Nanobody variants against an addiction module antidote protein of the HigA family

Target, a HigA-family antidote protein: MNSLRNKNRKPTHPGAILREDALPELGITQGEFADRLGVSRRTVSEILHERRPVTPDMAIRLGKLLGNGAGLWLRMQQSVDVWTLEQQGDYAHIRQLKAA

Starting nanobody (VHH): EVQLLESGGGEVQPGGSLRLSCAASGFTISKYVTSWYRQAPGKQREWVSVISESGHTFYAESVKGRFTISRDNAKNTLYLQMSSLRAEDTAVYYCARRDSWFNPNSVDSWGQGTLVTVKP

The predicted pose of the binder on its target:
């Protein structure tokens, strides 16, 4: 029948996990997190509030700092980006090519 | 006193579905990170899915799009809805409580497991 996965639901932004789970678990401030990542407090704040994407550079920093690798962060961001574009953009004019 | 009891395993055809349950006792499930792992015969136990304390869900790449982790706080129960099952999903599935959502090796309590067999 239908999938349990709902395409209308926004995938979890990496900032949400950092804001709601990682920082509370670590017990550190946004300022200390920024210092440890080697980026500005504004950069961290914008990511945590889902206003700035996690770039490949940031994914590497996060993956090293938290011990869970860059790939996790990149895949989360990719899911959000694709979902967002599909909600906002018009791709209906693009037709599938015939398999060779 | 912390106990995790899995159920819902069984034999299923390829493409089939199963729903696993994990009844938790001795702690409140919504206040902890909880996760599913699996172990195929002769293989190392591997992480499958996790739900964070705040309710965010994550999946191993091999099961993404086919499995859904959820919890029912009123029943103190963790679920794994499995669909589009494949032979490689055959394993003993374990429910786990973790200290950390970002460290799959932070398990502090395991269930005893429930067997899922996907016939060839």
């Amino acid at each position: 029948m239908n999938s349990l996965r709902n395409k209308n639901r926004k995938p979890t932004h990496p900032g949400a996990i950092l804001r709601e789970d990682a920082l509370p678990e670590l017990g550190i401030t946004q300022g200390e997190f920024a210092d440890r990542l080697g980026v500005s407090r504004r950069t961290v704040s914008e990511i945590l509030h889902e206003r700035r994407p996690v770039t490949p550079d940031m994914a590497i920093r996060l993956g090293k700092l938290l011990g869970n690798g860059a790939g996790l962060w990149l895949r989360m961001q990719q899911s959000v980006d694709v979902w967002t574009l599909e909600q906002q953009g018009d791709y209906a004019h693009i037709r599938q090519l015939k398999a060779a | 006193e912390v106990q995790l009891l899995e159920s819902g395993g069984g034999e299923v055809q390829p493409g089939g579905s199963l729903r696993l349950s994990c009844a938790a006792s001795g702690f409140t499930i919504s206040k902890y990170v909880t996760s599913w792992y699996r172990q195929a015969p002769g293989k190392q136990r591997e992480w499958v899915s996790v739900i964070s304390e705040s309710g965010h869900t994550f999946y191993a790449e091999s099961v993404k799009g086919r499995f859904t982790i959820s919890r029912d706080n009123a029943k103190n129960t963790l679920y794994l809805q499995m669909s589009s099952l494949r032979a490689e999903d055959t394993a003993v599935y374990y429910c786990a409580r973790r200290d950390s959502w970002f460290n799959p090796n932070s398990v502090d309590s395991w269930g005893q497991g429930t067997l899922v067999t996907v016939k060839p």

The site was mostly helical and combined an acidic stretch of the target (Glu20, Asp21, Glu25) with a hydrophobic surface (Ile17, Ala22, Leu26, Leu66, Leu72, Trp73, Met76). The starting nanobody met it mainly through the CDR2 and CDR3 loops, while its framework residue Glu61 formed a salt bridge with target Arg75. Residues are numbered sequentially along each chain, without an antibody numbering scheme.

All structures were predicted and all binding outcomes inferred from them; nothing was measured. Each step introduced one mutation into the reference, meaning the best nanobody so far, and was judged against it.

Step 1. Serine 52 in CDR2, which hydrogen-bonded to target Asp21, was changed to threonine. The mutation was judged neutral for predicted binding and was not retained. Thr52 kept the hydrogen bond and also rested against Asp21, suggesting that the hydroxyl did the work and the added methyl group was merely tolerated.

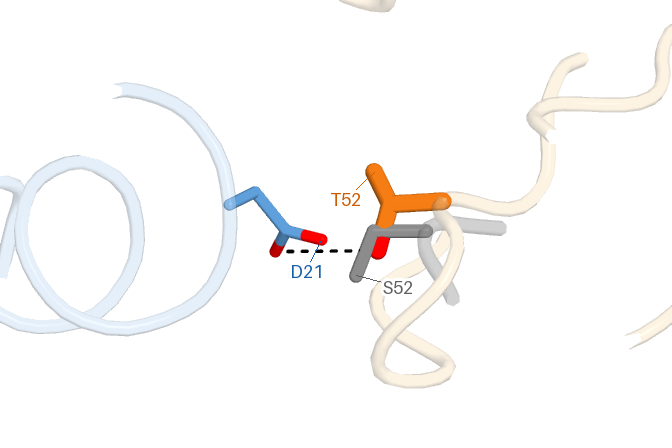
Serine 52 to threonine beside target Asp21, with the old side chain in gray, the new one in orange and the target in blue. Only one of the repeated predictions is pictured each time, with dashes for its possible hydrogen bonds; some don't hold up in repeat predictions, and the text doesn't count them.

Step 2. Serine 52, the hydrogen-bond partner of target Asp21, was changed to asparagine. The prediction classed this mutant as strongly affinity-reducing. No reliable binding pose emerged. Although polar, the amide is larger than a hydroxyl and probably could not reproduce its geometry.

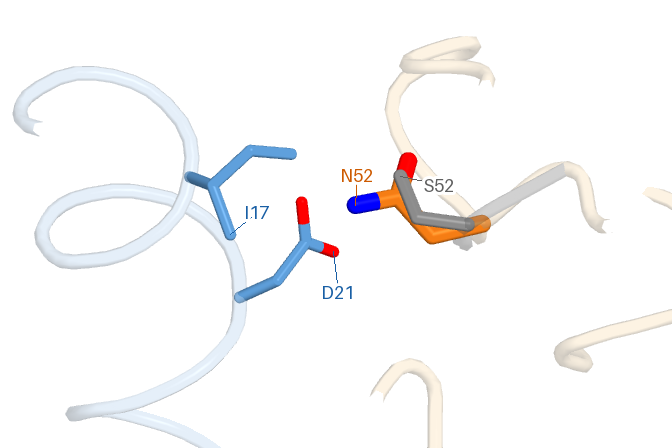
Serine 52 to asparagine, laid onto the reference pose, with target Ile17 and Asp21.

Step 3. Serine 54 in CDR2, which hydrogen-bonded to target Asp21 through both backbone and side chain, was changed to lysine. Predicted binding after the mutation was far weaker, and the complex could not be modelled with confidence. A long, flexible cation apparently could not replace a short hydroxyl contact, even beside an acidic residue.

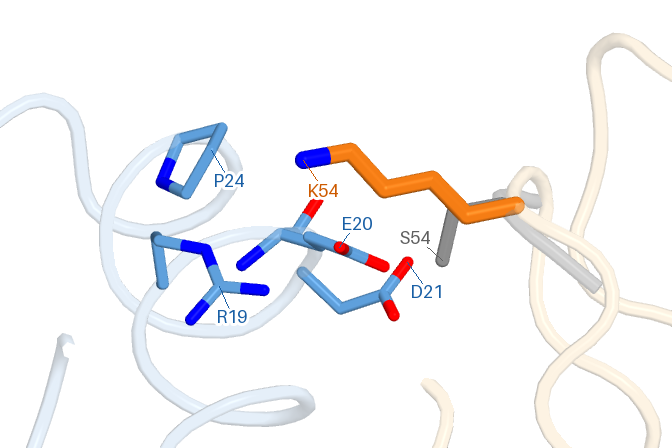
Serine 54 to lysine, laid onto the reference pose, with target Arg19, Glu20, Asp21 and Pro24.

Step 4. Histidine 56 in CDR2 was changed to arginine. The histidine had hydrogen-bonded to target Thr12 and Glu20 and lain against Thr12 and Ile17. Once arginine was introduced, the nanobody became a much weaker binder in the prediction, with no dependable placement. The compact imidazole ring probably combined polar and close surface contacts in a way that arginine could not.

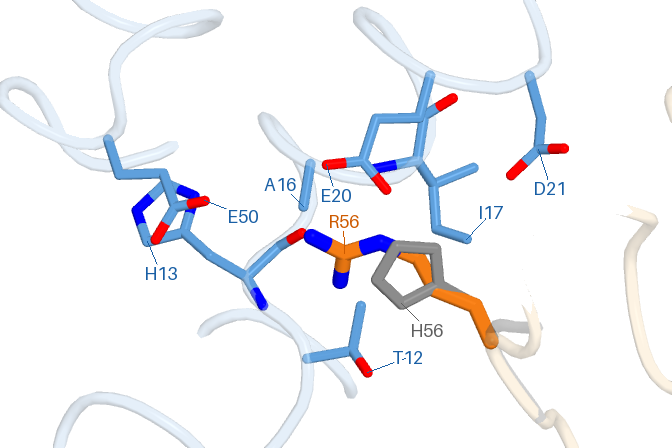
Histidine 56 to arginine, laid onto the reference pose, with target residues including Thr12, Ile17 and Glu20.

Step 5. Phenylalanine 102 in CDR3, which rested on target Glu25 and Leu26, was changed to isoleucine. The mutation was judged a winner for predicted binding, and the variant became the reference. Ile102 kept those contacts and also reached target Ala22 and Leu66. A branched aliphatic side chain seemed to fit this leucine-lined surface better than a flat ring.

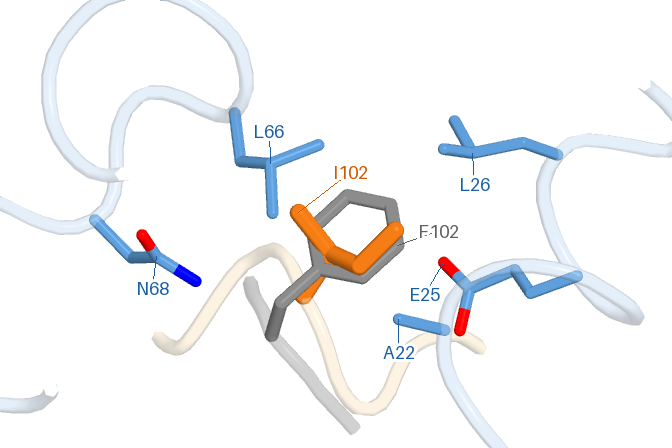
Phenylalanine 102 to isoleucine, with target Ala22, Glu25, Leu26, Leu66 and Asn68.

Step 6. Serine 52, whose hydroxyl bonded to target Asp21, was changed to aspartate. The mutant was classed as strongly affinity-reducing in the prediction, and its position on the target was uncertain. Exchanging a hydrogen-bond donor for a carboxylate probably set like charges against each other.

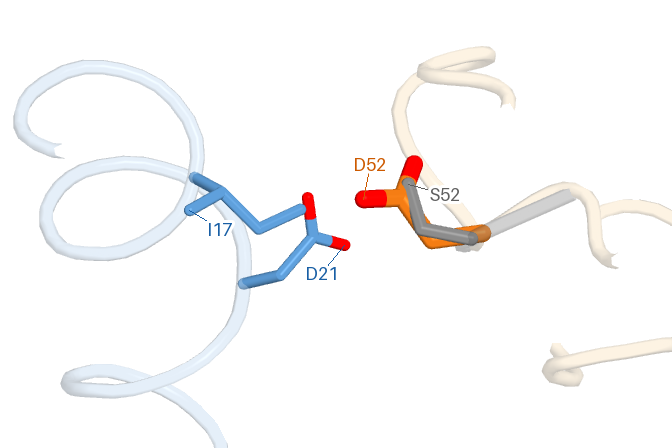
Serine 52 to aspartate, laid onto the reference pose, with target Ile17 and Asp21.

Step 7. Serine 100 in CDR3, which hydrogen-bonded to target Glu25, was changed to arginine. Computed binding after the mutation was far weaker, and no trustworthy complex was obtained. Arginine can pair with glutamate, but it may have been too long to do so from a position already within a serine's reach.

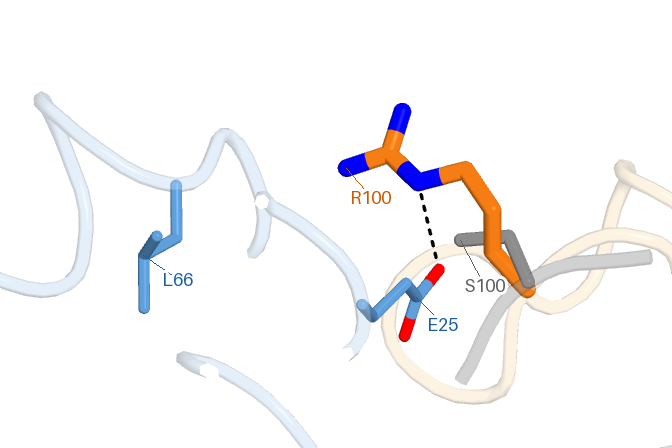
Serine 100 to arginine, with target Glu25 and Leu66.

Step 8. Tryptophan 101 in CDR3 was changed to tyrosine. The tryptophan had nestled against target Ile17, Ala22, Leu72 and Trp73 and made a backbone hydrogen bond to Glu25. With tyrosine in place, the nanobody was predicted to bind much more weakly and had no well-defined pose. The smaller, more polar ring probably covered this hydrophobic patch less fully than the indole.

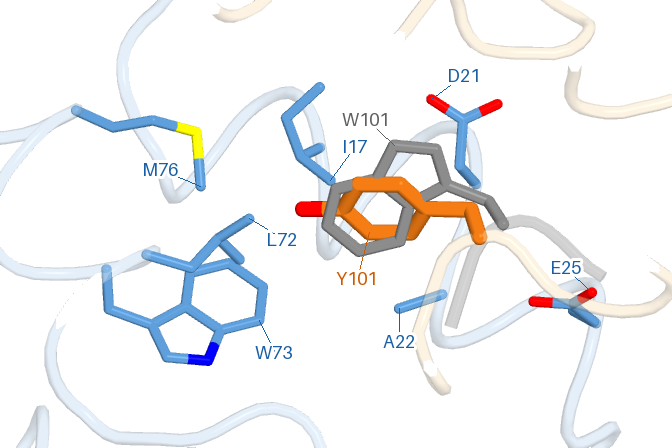
Tryptophan 101 to tyrosine, with target residues including Ile17, Ala22, Leu72 and Trp73.

Step 9. Tryptophan 101, seated on target Ile17, Ala22, Leu72 and Trp73, was changed to leucine. The mutation was judged a loser for predicted binding by a wide margin, and the modelled arrangement was unreliable. Hydrophobicity alone seemed insufficient without the breadth of the indole.

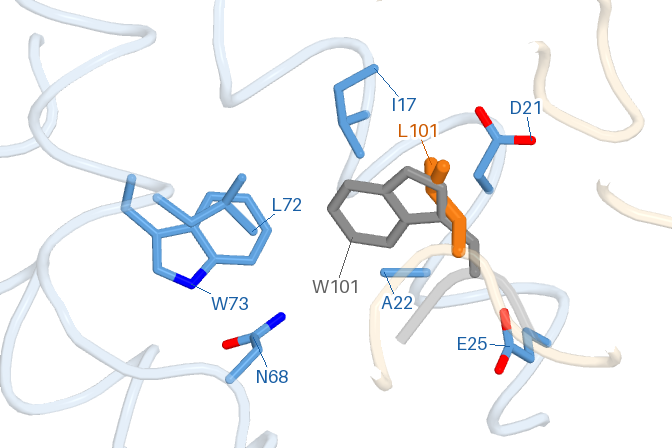
Tryptophan 101 to leucine, with target residues including Ile17, Ala22, Leu72 and Trp73.

Step 10. Serine 100, the hydrogen-bond partner of target Glu25, was changed to isoleucine. The computed classification was strongly affinity-reducing, with no convincing pose. Isoleucine has no side-chain donor, so it presumably lost the bond while placing nonpolar bulk beside a carboxylate.

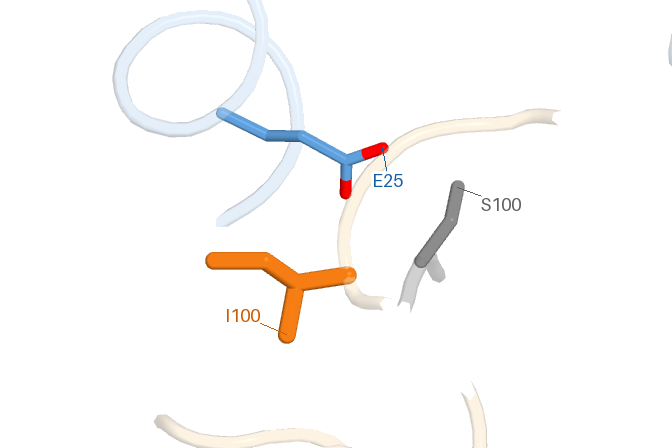
Serine 100 to isoleucine, laid onto the reference pose, with target Glu25.

Step 11. Aspartate 99 in CDR3, which had no persistent contact with the target, was changed to leucine. Predicted binding after the mutation was stronger, and Leu99 joined Ile102 in the reference. Leucine made no lasting contact either, so the contacts did not explain the gain. Removing a negative charge near an acidic site, or steadying the loop, may have contributed.

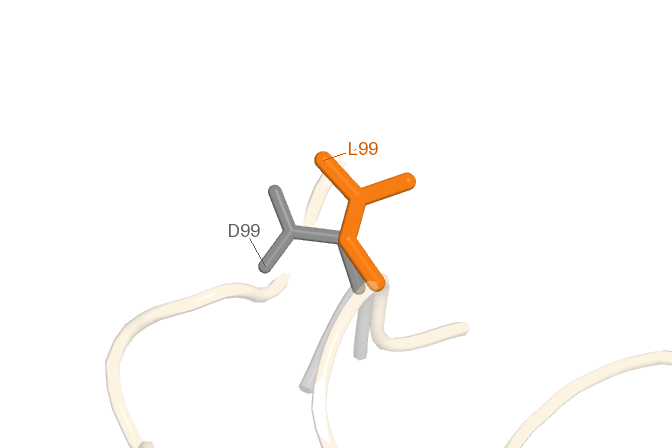
Aspartate 99 to leucine, with no target residue near enough to be drawn.

Step 12. Serine 52, still hydrogen-bonded to target Asp21, was changed to arginine. Once the mutation was introduced, the nanobody became a far weaker binder in the model and could not be placed reliably. Since neutral, acidic and basic replacements had all failed while threonine was tolerated, the position appeared to need a small hydroxyl-bearing residue.

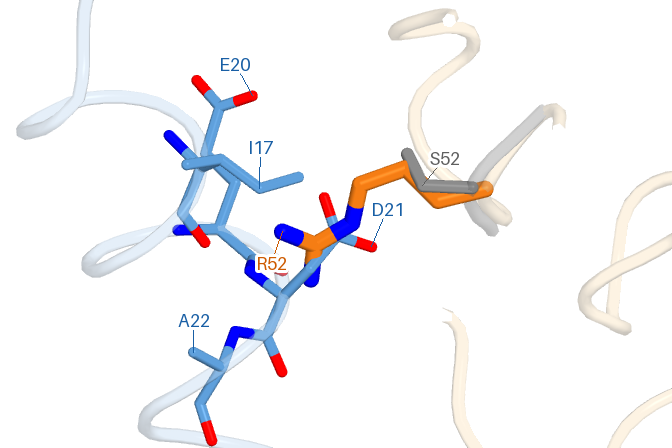
Serine 52 to arginine, laid onto the reference pose, with target Ile17, Glu20, Asp21 and Ala22.

Step 13. Serine 100, with its hydrogen bond to target Glu25, was changed to glutamate. The mutation was judged a heavy loss for predicted binding, and the pose was left unresolved. Repulsion from Glu25 was plausible, but the similar results with arginine and isoleucine pointed to a shared cause, the replacement of a small hydroxyl by something larger.

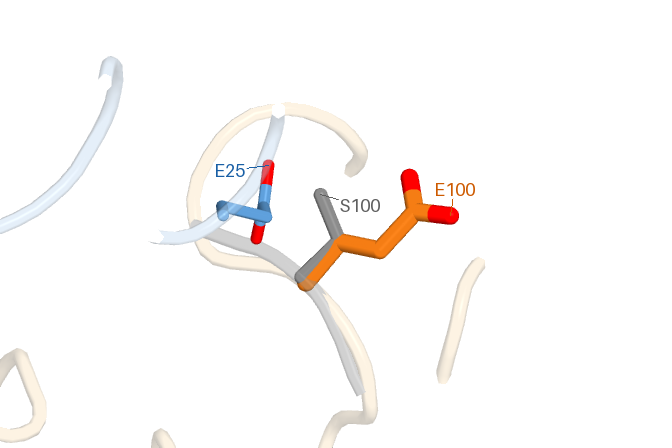
Serine 100 to glutamate, with target Glu25.

Step 14. Tryptophan 101 was changed to leucine in the reference that now carried Leu99, where the indole still contacted target Ile17, Ala22, Leu72 and Trp73. The prediction classed the mutant as strongly affinity-reducing and gave no credible complex. Whatever Leu99 contributed, it apparently could not make up for the missing ring.

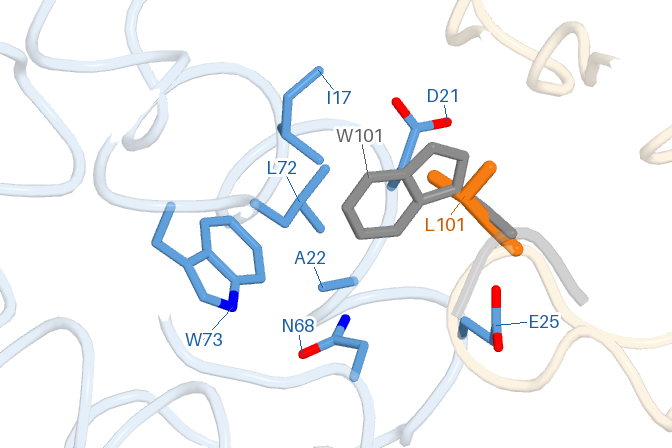
Tryptophan 101 to leucine, with target residues including Ile17, Glu25, Leu72 and Trp73.

Step 15. Phenylalanine 58 in CDR2, which lay against target Ile17 and Met76, was changed to arginine. Modelled binding after the mutation was far weaker, with no secure placement of the nanobody. These nonpolar partners suited a phenyl ring and probably offered nothing to offset the cost of stripping water from a charged group.

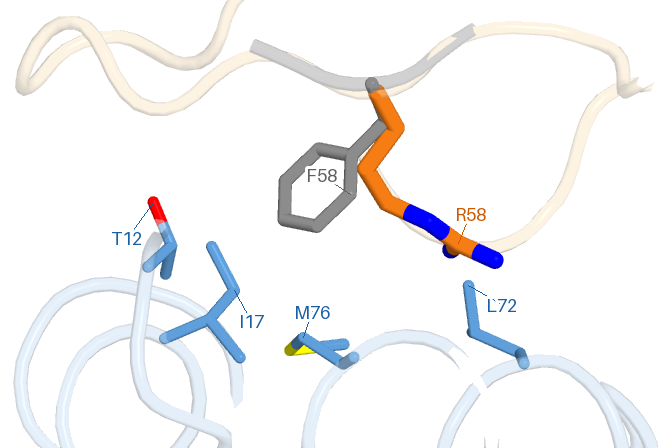
Phenylalanine 58 to arginine, laid onto the reference pose, with target Thr12, Ile17, Leu72 and Met76.

Step 16. Glutamate 53 in CDR2, which made a backbone hydrogen bond to target Asp21, was changed to lysine. Once lysine was introduced, the nanobody became a tighter binder in the prediction, and Lys53 joined Leu99 and Ile102 in the reference. The backbone bond persisted and no salt bridge appeared. The gain may therefore have come from longer-range electrostatics, with a positive charge replacing a negative one near the acidic stretch.

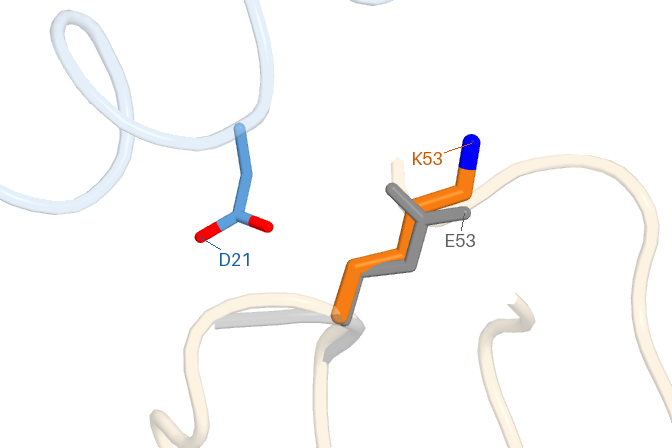
Glutamate 53 to lysine, with target Asp21.

Step 17. Tryptophan 101, still on target Ile17, Ala22, Leu72 and Trp73, was changed to leucine in the reference that now carried Lys53. The mutation was judged a large loss for predicted binding. This time a pose was obtained, in which Leu101 kept the backbone bond to target Glu25 and touched Asp21 but no longer engaged the hydrophobic patch. Nanobody Ser52 also lost its close fit against Asp21, and Lys53 its backbone bond to that residue, suggesting that the tryptophan helped to seat CDR2 as well.

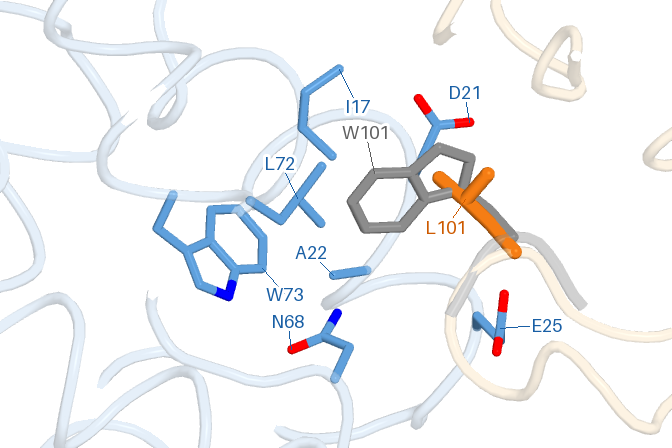
Tryptophan 101 to leucine, with target residues including Ile17, Asp21, Glu25, Leu72 and Trp73.

Step 18. Isoleucine 102, which contacted target Ala22, Glu25, Leu26 and Leu66, was changed to serine. The mutant's predicted classification was strongly affinity-reducing. Ser102 only grazed target Glu25, Leu66 and Asn68, and was probably too small and polar to cover the surface that isoleucine had occupied.

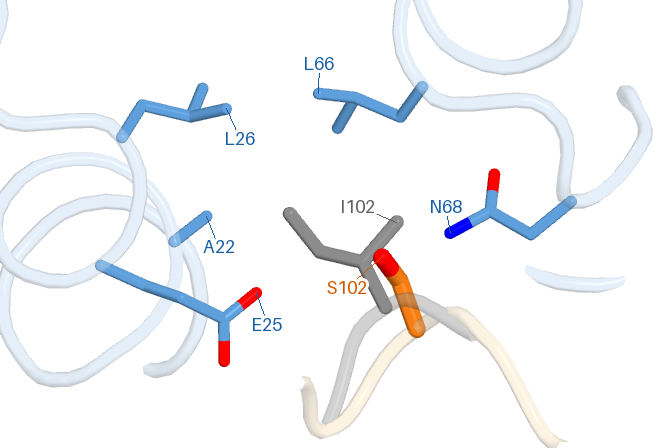
Isoleucine 102 to serine, with target Ala22, Glu25, Leu26, Leu66 and Asn68.

Step 19. Lysine 53, with its backbone hydrogen bond to target Asp21, was changed to aspartate. Predicted binding after the mutation was far weaker, and no reliable pose remained. Restoring a negative charge near Asp21 was a likely cause. Glutamate had still allowed a pose, so the shorter aspartate may also have held its charge closer to the backbone bond or altered the loop.

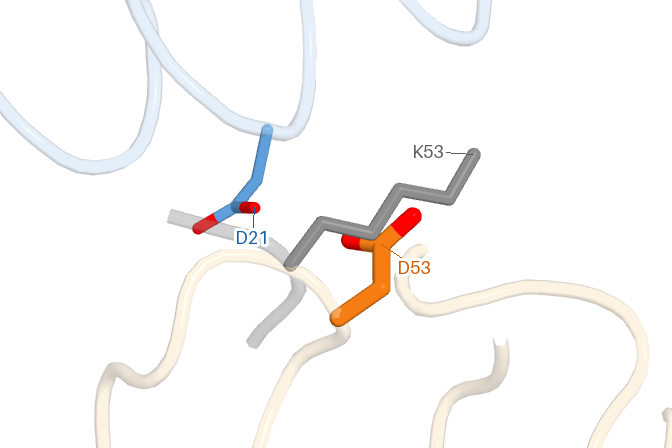
Lysine 53 to aspartate, with target Asp21.

The best design overall was the reference established in step 16, which combined glutamate 53 to lysine, aspartate 99 to leucine and phenylalanine 102 to isoleucine. It ranked far above the starting nanobody in predicted binding, although its interface was modelled with only moderate confidence.

Final nanobody: EVQLLESGGGEVQPGGSLRLSCAASGFTISKYVTSWYRQAPGKQREWVSVISKSGHTFYAESVKGRFTISRDNAKNTLYLQMSSLRAEDTAVYYCARRLSWINPNSVDSWGQGTLVTVKP

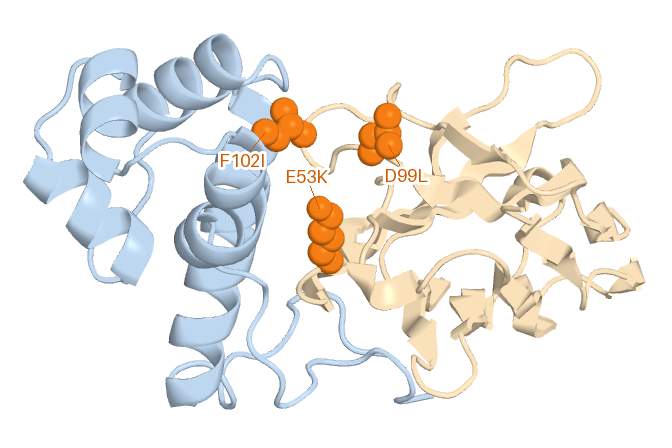
The final complex, with the target in pale blue, the nanobody in pale orange and its changed side chains Lys53, Leu99 and Ile102 as orange spheres.

Against this target, the predictions favored a binder that covered the hydrophobic surface with well-fitted nonpolar side chains. Nanobody Trp101 lay on target Ile17, Ala22, Leu72 and Trp73, and neither tyrosine nor leucine could replace it. Position 102 did best with a branched aliphatic residue, less well with phenylalanine and poorly with serine. At position 58, phenylalanine was much preferred to arginine against target Ile17 and Met76.

At the acidic stretch, the predictions favored compact hydrogen-bonding residues: serine or threonine at 52 and serine at 54 for target Asp21, histidine at 56 for target Thr12 and Glu20, and serine at 100 for target Glu25. They argued against long basic side chains at these direct contacts, despite the complementary charge. Positive charge helped only at position 53, where the contact ran through the backbone, and leucine was preferred at position 99, outside the direct interface. Acidic side chains were disfavored wherever they were compared, at nanobody positions 52, 53, 99 and 100.